Target, a DUF1653 domain-containing protein from Microbacterium: MGLPSGAQGGSHRRREDNMDRVIDPRFESRQVTDDEWLIVDHRYGPNDLRGTVACVYRVEDGVVDVVWLRDLPLAGCYQTVFDVLEDIRRFYVHEEHKHLHAV

Starting binder, a 118-residue nanobody (VHH): QVQLVESGGGLVQAGGSLRLSCAASGSTSSISIMGWYRQAPGKERELVAAIIPQVGPAYYADSVKGRFTISRDNAKNTVYLQMNSLKPEDTAVYYCAALDKSTLELYWGQGTQVTVSS

The site combines a short helical stretch (Leu49, Arg50), a strand surface that includes Cys55, Tyr57 and Val67, and loops bearing Asn47 and Leu69 to Asp71. At the start, the binder's framework meets target Asn47 and Leu49, CDR1 touches Leu49 and Leu69, CDR2 reaches the strands, and CDR3 spans the helix and the Leu69 loop. Numbering is sequential along each chain and follows no antibody scheme. All structures and outcomes here come from computation, not experiment.

## Candidate 1: P53L and P57I

Two CDR2 prolines, neither in steady contact with the target, become larger aliphatic residues. The candidate ranks higher than the starting design and becomes the template, the design on which further mutations are made.

Ile57 lies against target Glu36, Cys55 and Tyr57, while Leu53 finds no lasting partner. Binder Gln54 and Val55 now reach target Val67, and Tyr59 reaches Leu38, although Ser32 loses its hydrogen bond to the Leu69 backbone and Lys101 leaves Arg70. Broader coverage of the strands probably helps, but either mutation could contribute by reshaping the loop.

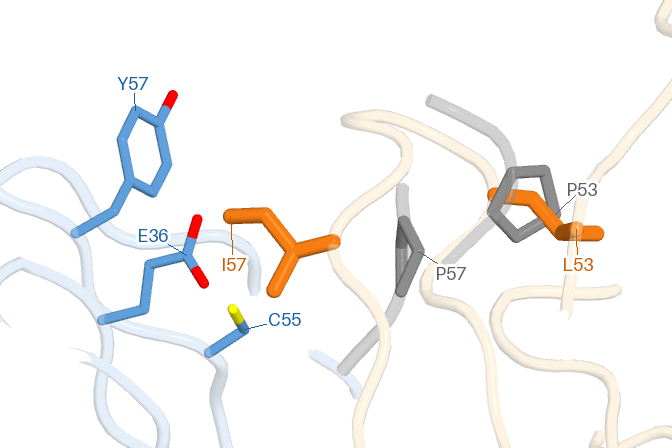
P57I and P53L by target Glu36, Cys55 and Tyr57, with the old binder overlaid on the new pose, old side chains gray, new ones orange and target residues blue. The close-ups each come from a single predicted structure, whose polar contacts are dashed; the discussion ignores those that don't recur across predictions.

## Candidate 2: S32D and I52A

Binder Ser32 in CDR1 grazes target Leu69, and Ile52 in CDR2 rests on Cys55, Val67 and Leu69. With both replaced, the ranking is about the same, so the template stays.

Asp32 only brushes target Trp68 and Leu69, and Ala52 hardly reaches Cys55 and Leu69. The thinner packing may cost little, or the aspartate may offset it.

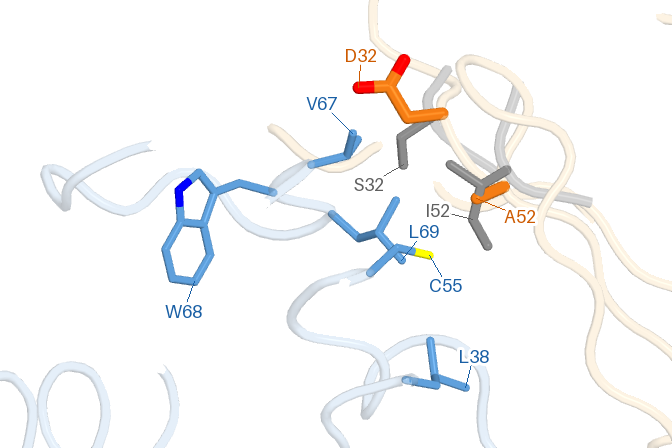
I52A and S32D beside target Leu38, Cys55, Val67, Trp68 and Leu69.

## Candidate 3: K101R

Lys101 in the binder's CDR3 touches target Leu69 and forms a salt bridge with Asp71. The arginine version ranks level with the template and is not kept. It makes the same contacts, suggesting that the two long cationic side chains are interchangeable here.

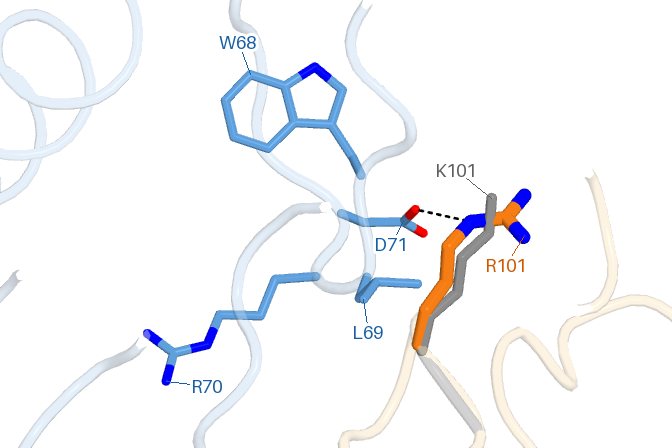
K101R next to target Trp68, Leu69, Arg70 and Asp71.

## Candidate 4: V55P and K101Y

Proline replaces binder Val55, which sits on target Tyr57 and Val67, and tyrosine replaces Lys101, the partner of Leu69 and Asp71. This pair ranks lower and is dropped.

Pro55 contacts target Cys55 and Tyr57, and both it and binder Gln54 lose Val67. Tyr101 gives up the salt bridge but lies along Leu69 and Arg70, hydrogen bonding to the latter's backbone. A constrained CDR2 or an awkward ring in CDR3 could be responsible.

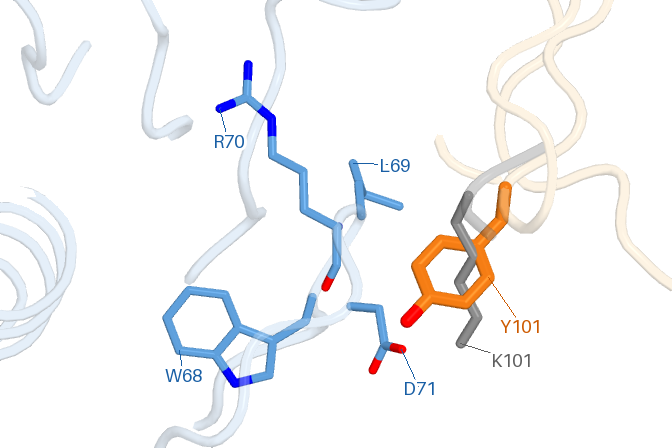
K101Y with target Trp68, Leu69, Arg70 and Asp71.

## Candidate 5: Y59R and L99Q

Binder Tyr59 covers target Val32 and Leu38 and hydrogen bonds to Thr52, while Leu99 in CDR3 leans on Arg50. Mutating both leaves the rank essentially unchanged, and the template stands.

Arg59 only skims target Thr52, and CDR2 loses some packing on Cys55 and Val67. Gln99 keeps Arg50 and hydrogen bonds to the backbones of Arg50 and Leu69, while binder Ser102 gains a hydrogen bond to Asp71. Gains in CDR3 may balance losses in CDR2.

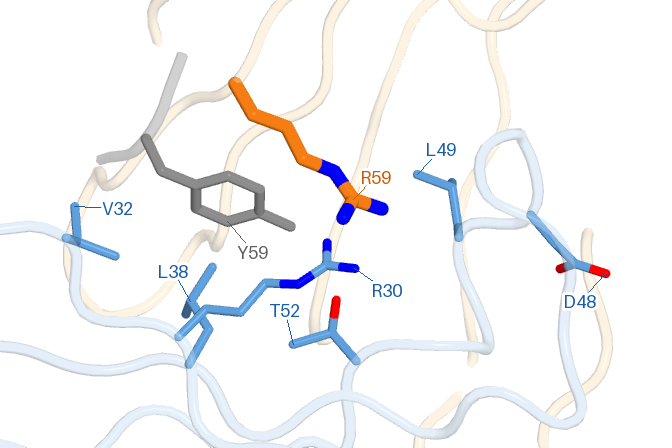
Y59R among target Arg30, Val32, Leu38, Asp48, Leu49 and Thr52.

## Candidate 6: I33L

Ile33 in the binder's CDR1, which contacts target Leu49, is swapped for its isomer. The result ranks higher and takes over as the template.

Leu33 keeps Leu49 and adds target Thr52 and Leu69. Moving the branch point one carbon outward apparently lets the same hydrophobic volume bridge the target's helix and its Leu69 loop.

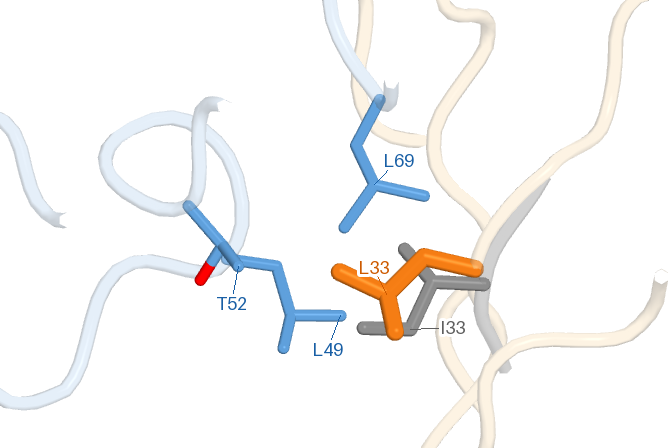
I33L with target Leu49, Thr52 and Leu69.

## Candidate 7: L99F and K101R

In this template, binder Leu99 touches target Arg50, and Lys101 runs along Leu69, Arg70 and Asp71, holding Asp71 by a salt bridge and a backbone hydrogen bond. The double mutant ranks lower and is set aside.

Both new residues preserve those contacts, but binder Leu104 loses Arg50. Since K101R alone is neutral on the earlier template, Phe99 is the likelier cause, perhaps because a rigid ring fits poorly beside Arg50.

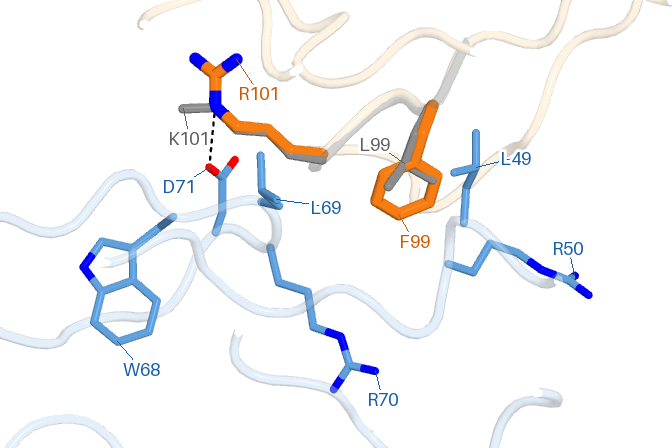
K101R and L99F near target Leu49, Arg50 and Trp68 through Asp71.

## Candidate 8: Q54E

Binder Gln54, resting on target Val67, becomes an acid of similar shape. The rank hardly moves, and glutamine is retained. Glu54 still touches Val67, so this contact probably depends little on whether the side chain's tip is charged.

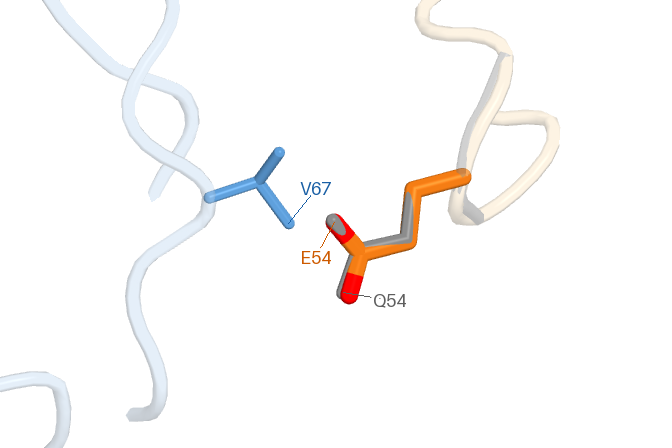
Q54E beside target Val67.

## Candidate 9: I57H

Histidine replaces binder Ile57, which lies across target Glu36, Cys55 and Tyr57. It ranks lower, so isoleucine stays.

His57 touches target Val32, Glu36 and Tyr57 and hydrogen bonds to Glu36, but leaves Cys55. Binder Leu33 also loses Thr52 and Leu69, and Ile52 loses Val67. The new polar bond seems a poor trade for close aliphatic packing across the site.

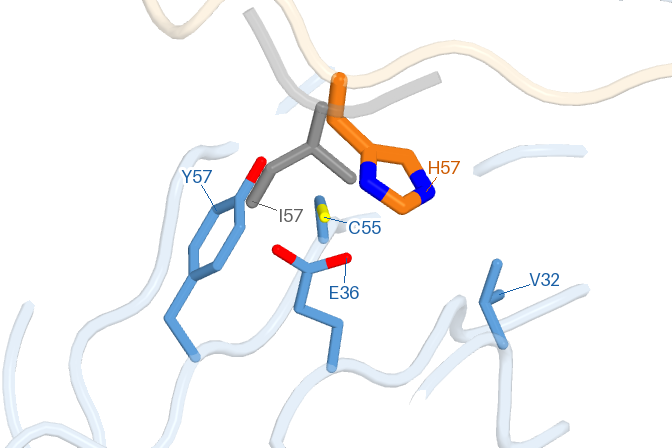
I57H with target Val32, Glu36, Cys55 and Tyr57.

## Candidate 10: L33I and Q54A

Binder Leu33, touching target Leu49, Thr52 and Leu69, reverts to isoleucine, and Gln54, on Val67, shrinks to alanine. Together they rank lower, and neither is adopted.

Ile33 reaches only Leu69, Ala54 scarcely meets Val67, and binder Leu104 loses Arg50. Candidate 6 suggests that the reversion accounts for at least part of the drop, though the alanine may add to it.

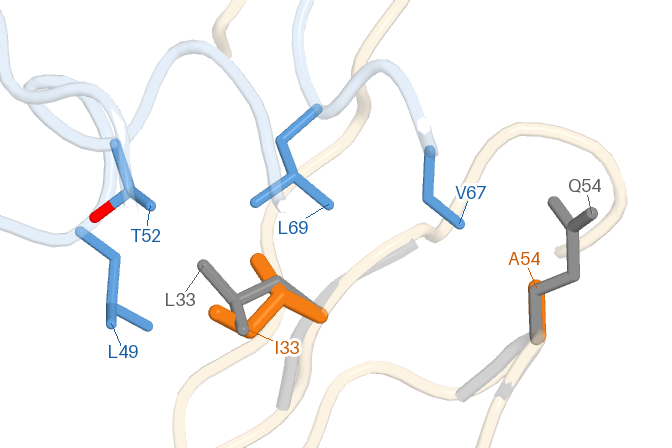
L33I and Q54A by target Leu49, Thr52, Val67 and Leu69.

## Candidate 11: S102E

Ser102 in the binder's CDR3 has only a glancing contact with target Asp71. Glutamate here ranks on a par with the template and is not carried forward.

Glu102 puts a negative charge near Asp71, and binder Lys101 loses its salt bridge. That neither change shows in the rank suggests charge pairing at this spot adds little to predicted binding.

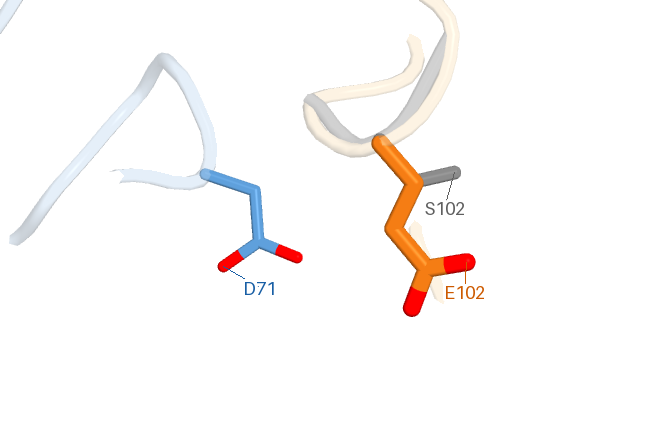
S102E next to target Asp71.

## Candidate 12: S32D and I52V

Binder Ser32 now rests on target Leu69, and Ile52 on Cys55, Val67 and Leu69. With aspartate and valine in their places, the design ranks higher and becomes the template.

The smaller Val52 keeps the same partners, while Asp32 only grazes Val67 and Leu69. Binder Lys101 loses its salt bridge, and Leu104 loses Arg50. These contacts do not explain the gain, and neither mutation can be credited alone.

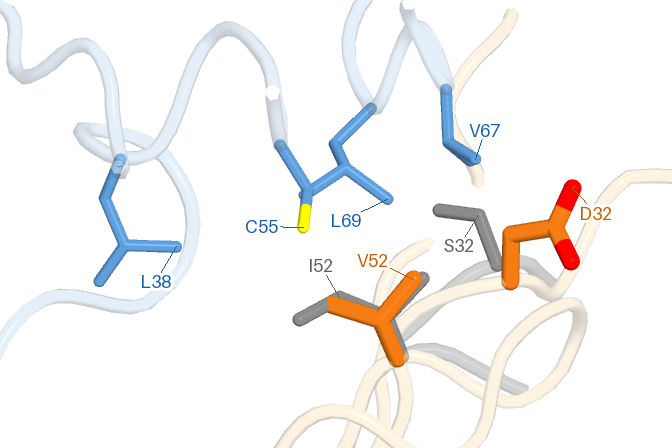
I52V and S32D with target Leu38, Cys55, Val67 and Leu69.

## Candidate 13: S102A and L104I

Both mutations fall in the binder's CDR3, where Ser102 skims target Asp71 and Leu104 touches Arg70. No clear change in rank follows, and the template holds.

Ala102 remains marginal, Ile104 adds target Arg50, and binder Tyr59 loses its hydrogen bond to Thr52. These shifts may cancel or simply be minor.

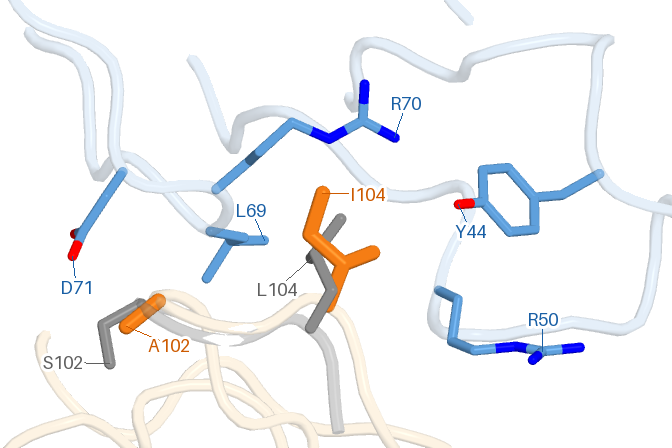
L104I and S102A near target Tyr44, Arg50, Leu69, Arg70 and Asp71.

## Candidate 14: V52I and L104V

Binder Val52, on target Cys55, Val67 and Leu69, returns to isoleucine, while Leu104, on Arg70, is shortened. The candidate roughly ties with the template, which is kept.

Ile52 has the same partners as valine, and Val104 touches both Arg50 and Arg70. Position 52 appears to accept either branched residue, unless the two mutations offset each other.

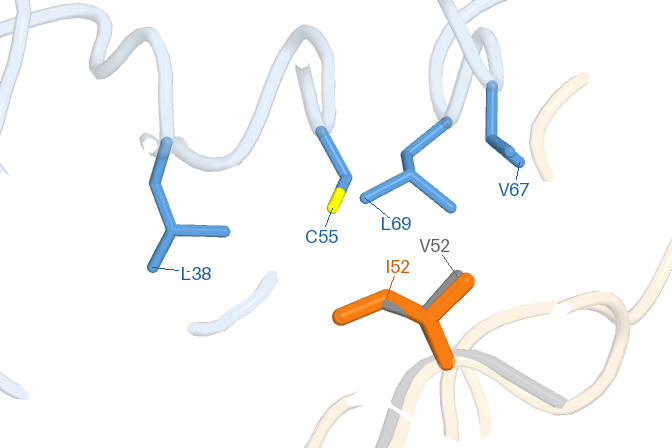
V52I against target Leu38, Cys55, Val67 and Leu69.

## Candidate 15: L104V

Here only binder Leu104, which contacts target Arg70, is mutated. The rank is again about even, and leucine remains.

Val104 meets Arg50 and Arg70, and binder Tyr59 loses its bond to Thr52. Because L104V is neutral alone, V52I is probably close to neutral too. That hints at a role for Asp32 in candidate 12, although S32D is not tested on its own.

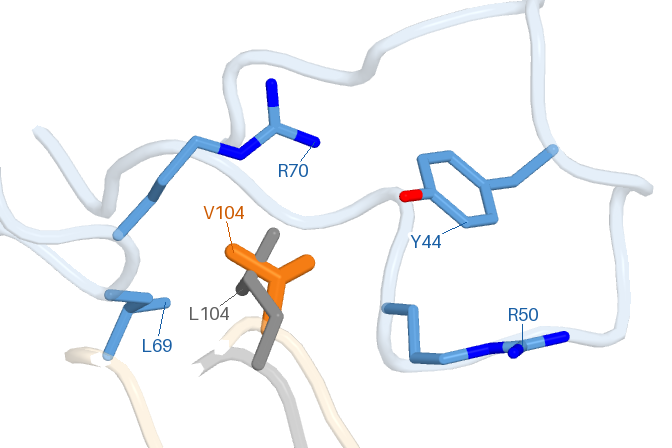
L104V among target Tyr44, Arg50, Leu69 and Arg70.

## Candidate 16: L99M and K101N

Binder Leu99 leans on target Arg50, and Lys101 follows Leu69 to Asp71, with a backbone hydrogen bond to Asp71. Replacing both gives much the same rank, leaving the template in place.

Met99 spreads over target Leu49, Arg50 and Leu69, and binder Leu104 regains Arg50. Asn101 keeps Leu69 and the backbone bond to Asp71, and adds a hydrogen bond to the Trp68 backbone. A positive charge at 101 thus looks dispensable, at least alongside Met99.

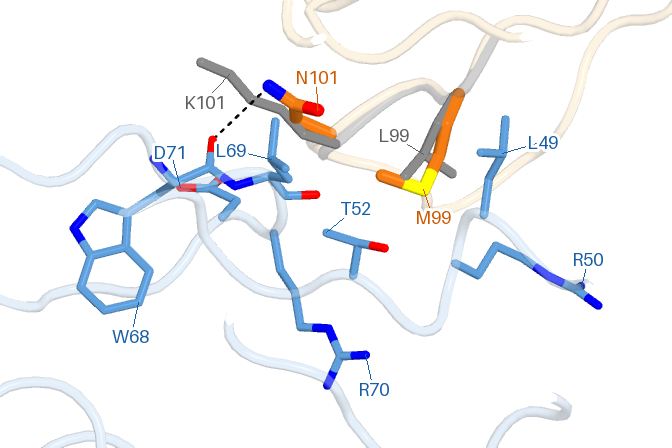
K101N and L99M with target Leu49, Arg50, Thr52 and Trp68 through Asp71.

## What the target wants

The best design overall is candidate 12: QVQLVESGGGLVQAGGSLRLSCAASGSTSSIDLMGWYRQAPGKERELVAAIVLQVGIAYYADSVKGRFTISRDNAKNTVYLQMNSLKPEDTAVYYCAALDKSTLELYWGQGTQVTVSS

It carries S32D, I33L, I52V, P53L and P57I, ranks far higher than the starting design, and has a confidently predicted interface.

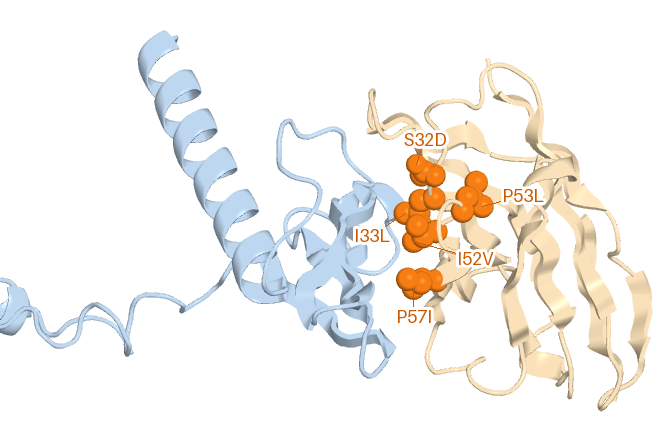
The whole final complex, with the target pale blue, the binder pale orange and side chains that differ from the start as orange spheres.

The predictions favor aliphatic packing that runs from target Leu49 across Leu69 to the strands. The clearest preferences are leucine over isoleucine at binder position 33, bridging Leu49, Thr52 and Leu69, and isoleucine over histidine at 57, covering Glu36, Cys55 and Tyr57. Valine or isoleucine suits 52, with aspartate at 32 in the best design. Binder Gln54, Val55 and Tyr59 extend the coverage of the strands, and 54 also accepts glutamate.

Binder Tyr37 and Leu47 hold target Asn47 and Leu49, and Leu106 covers Leu49 and Arg50, but no candidate tests alternatives there. In CDR3, the predictions tolerate non-aromatic side chains at 99 (leucine, methionine, glutamine) and 101 (lysine, arginine, asparagine), and branched aliphatic ones at 104. A salt bridge to target Asp71 appears optional.

The main thing to avoid is giving up packing at binder positions 33 and 57, even for a new hydrogen bond. Phenylalanine at 99 is also suspect, as are proline at 55, tyrosine at 101 and alanine at 54, though each appears only in a lower-ranking pair.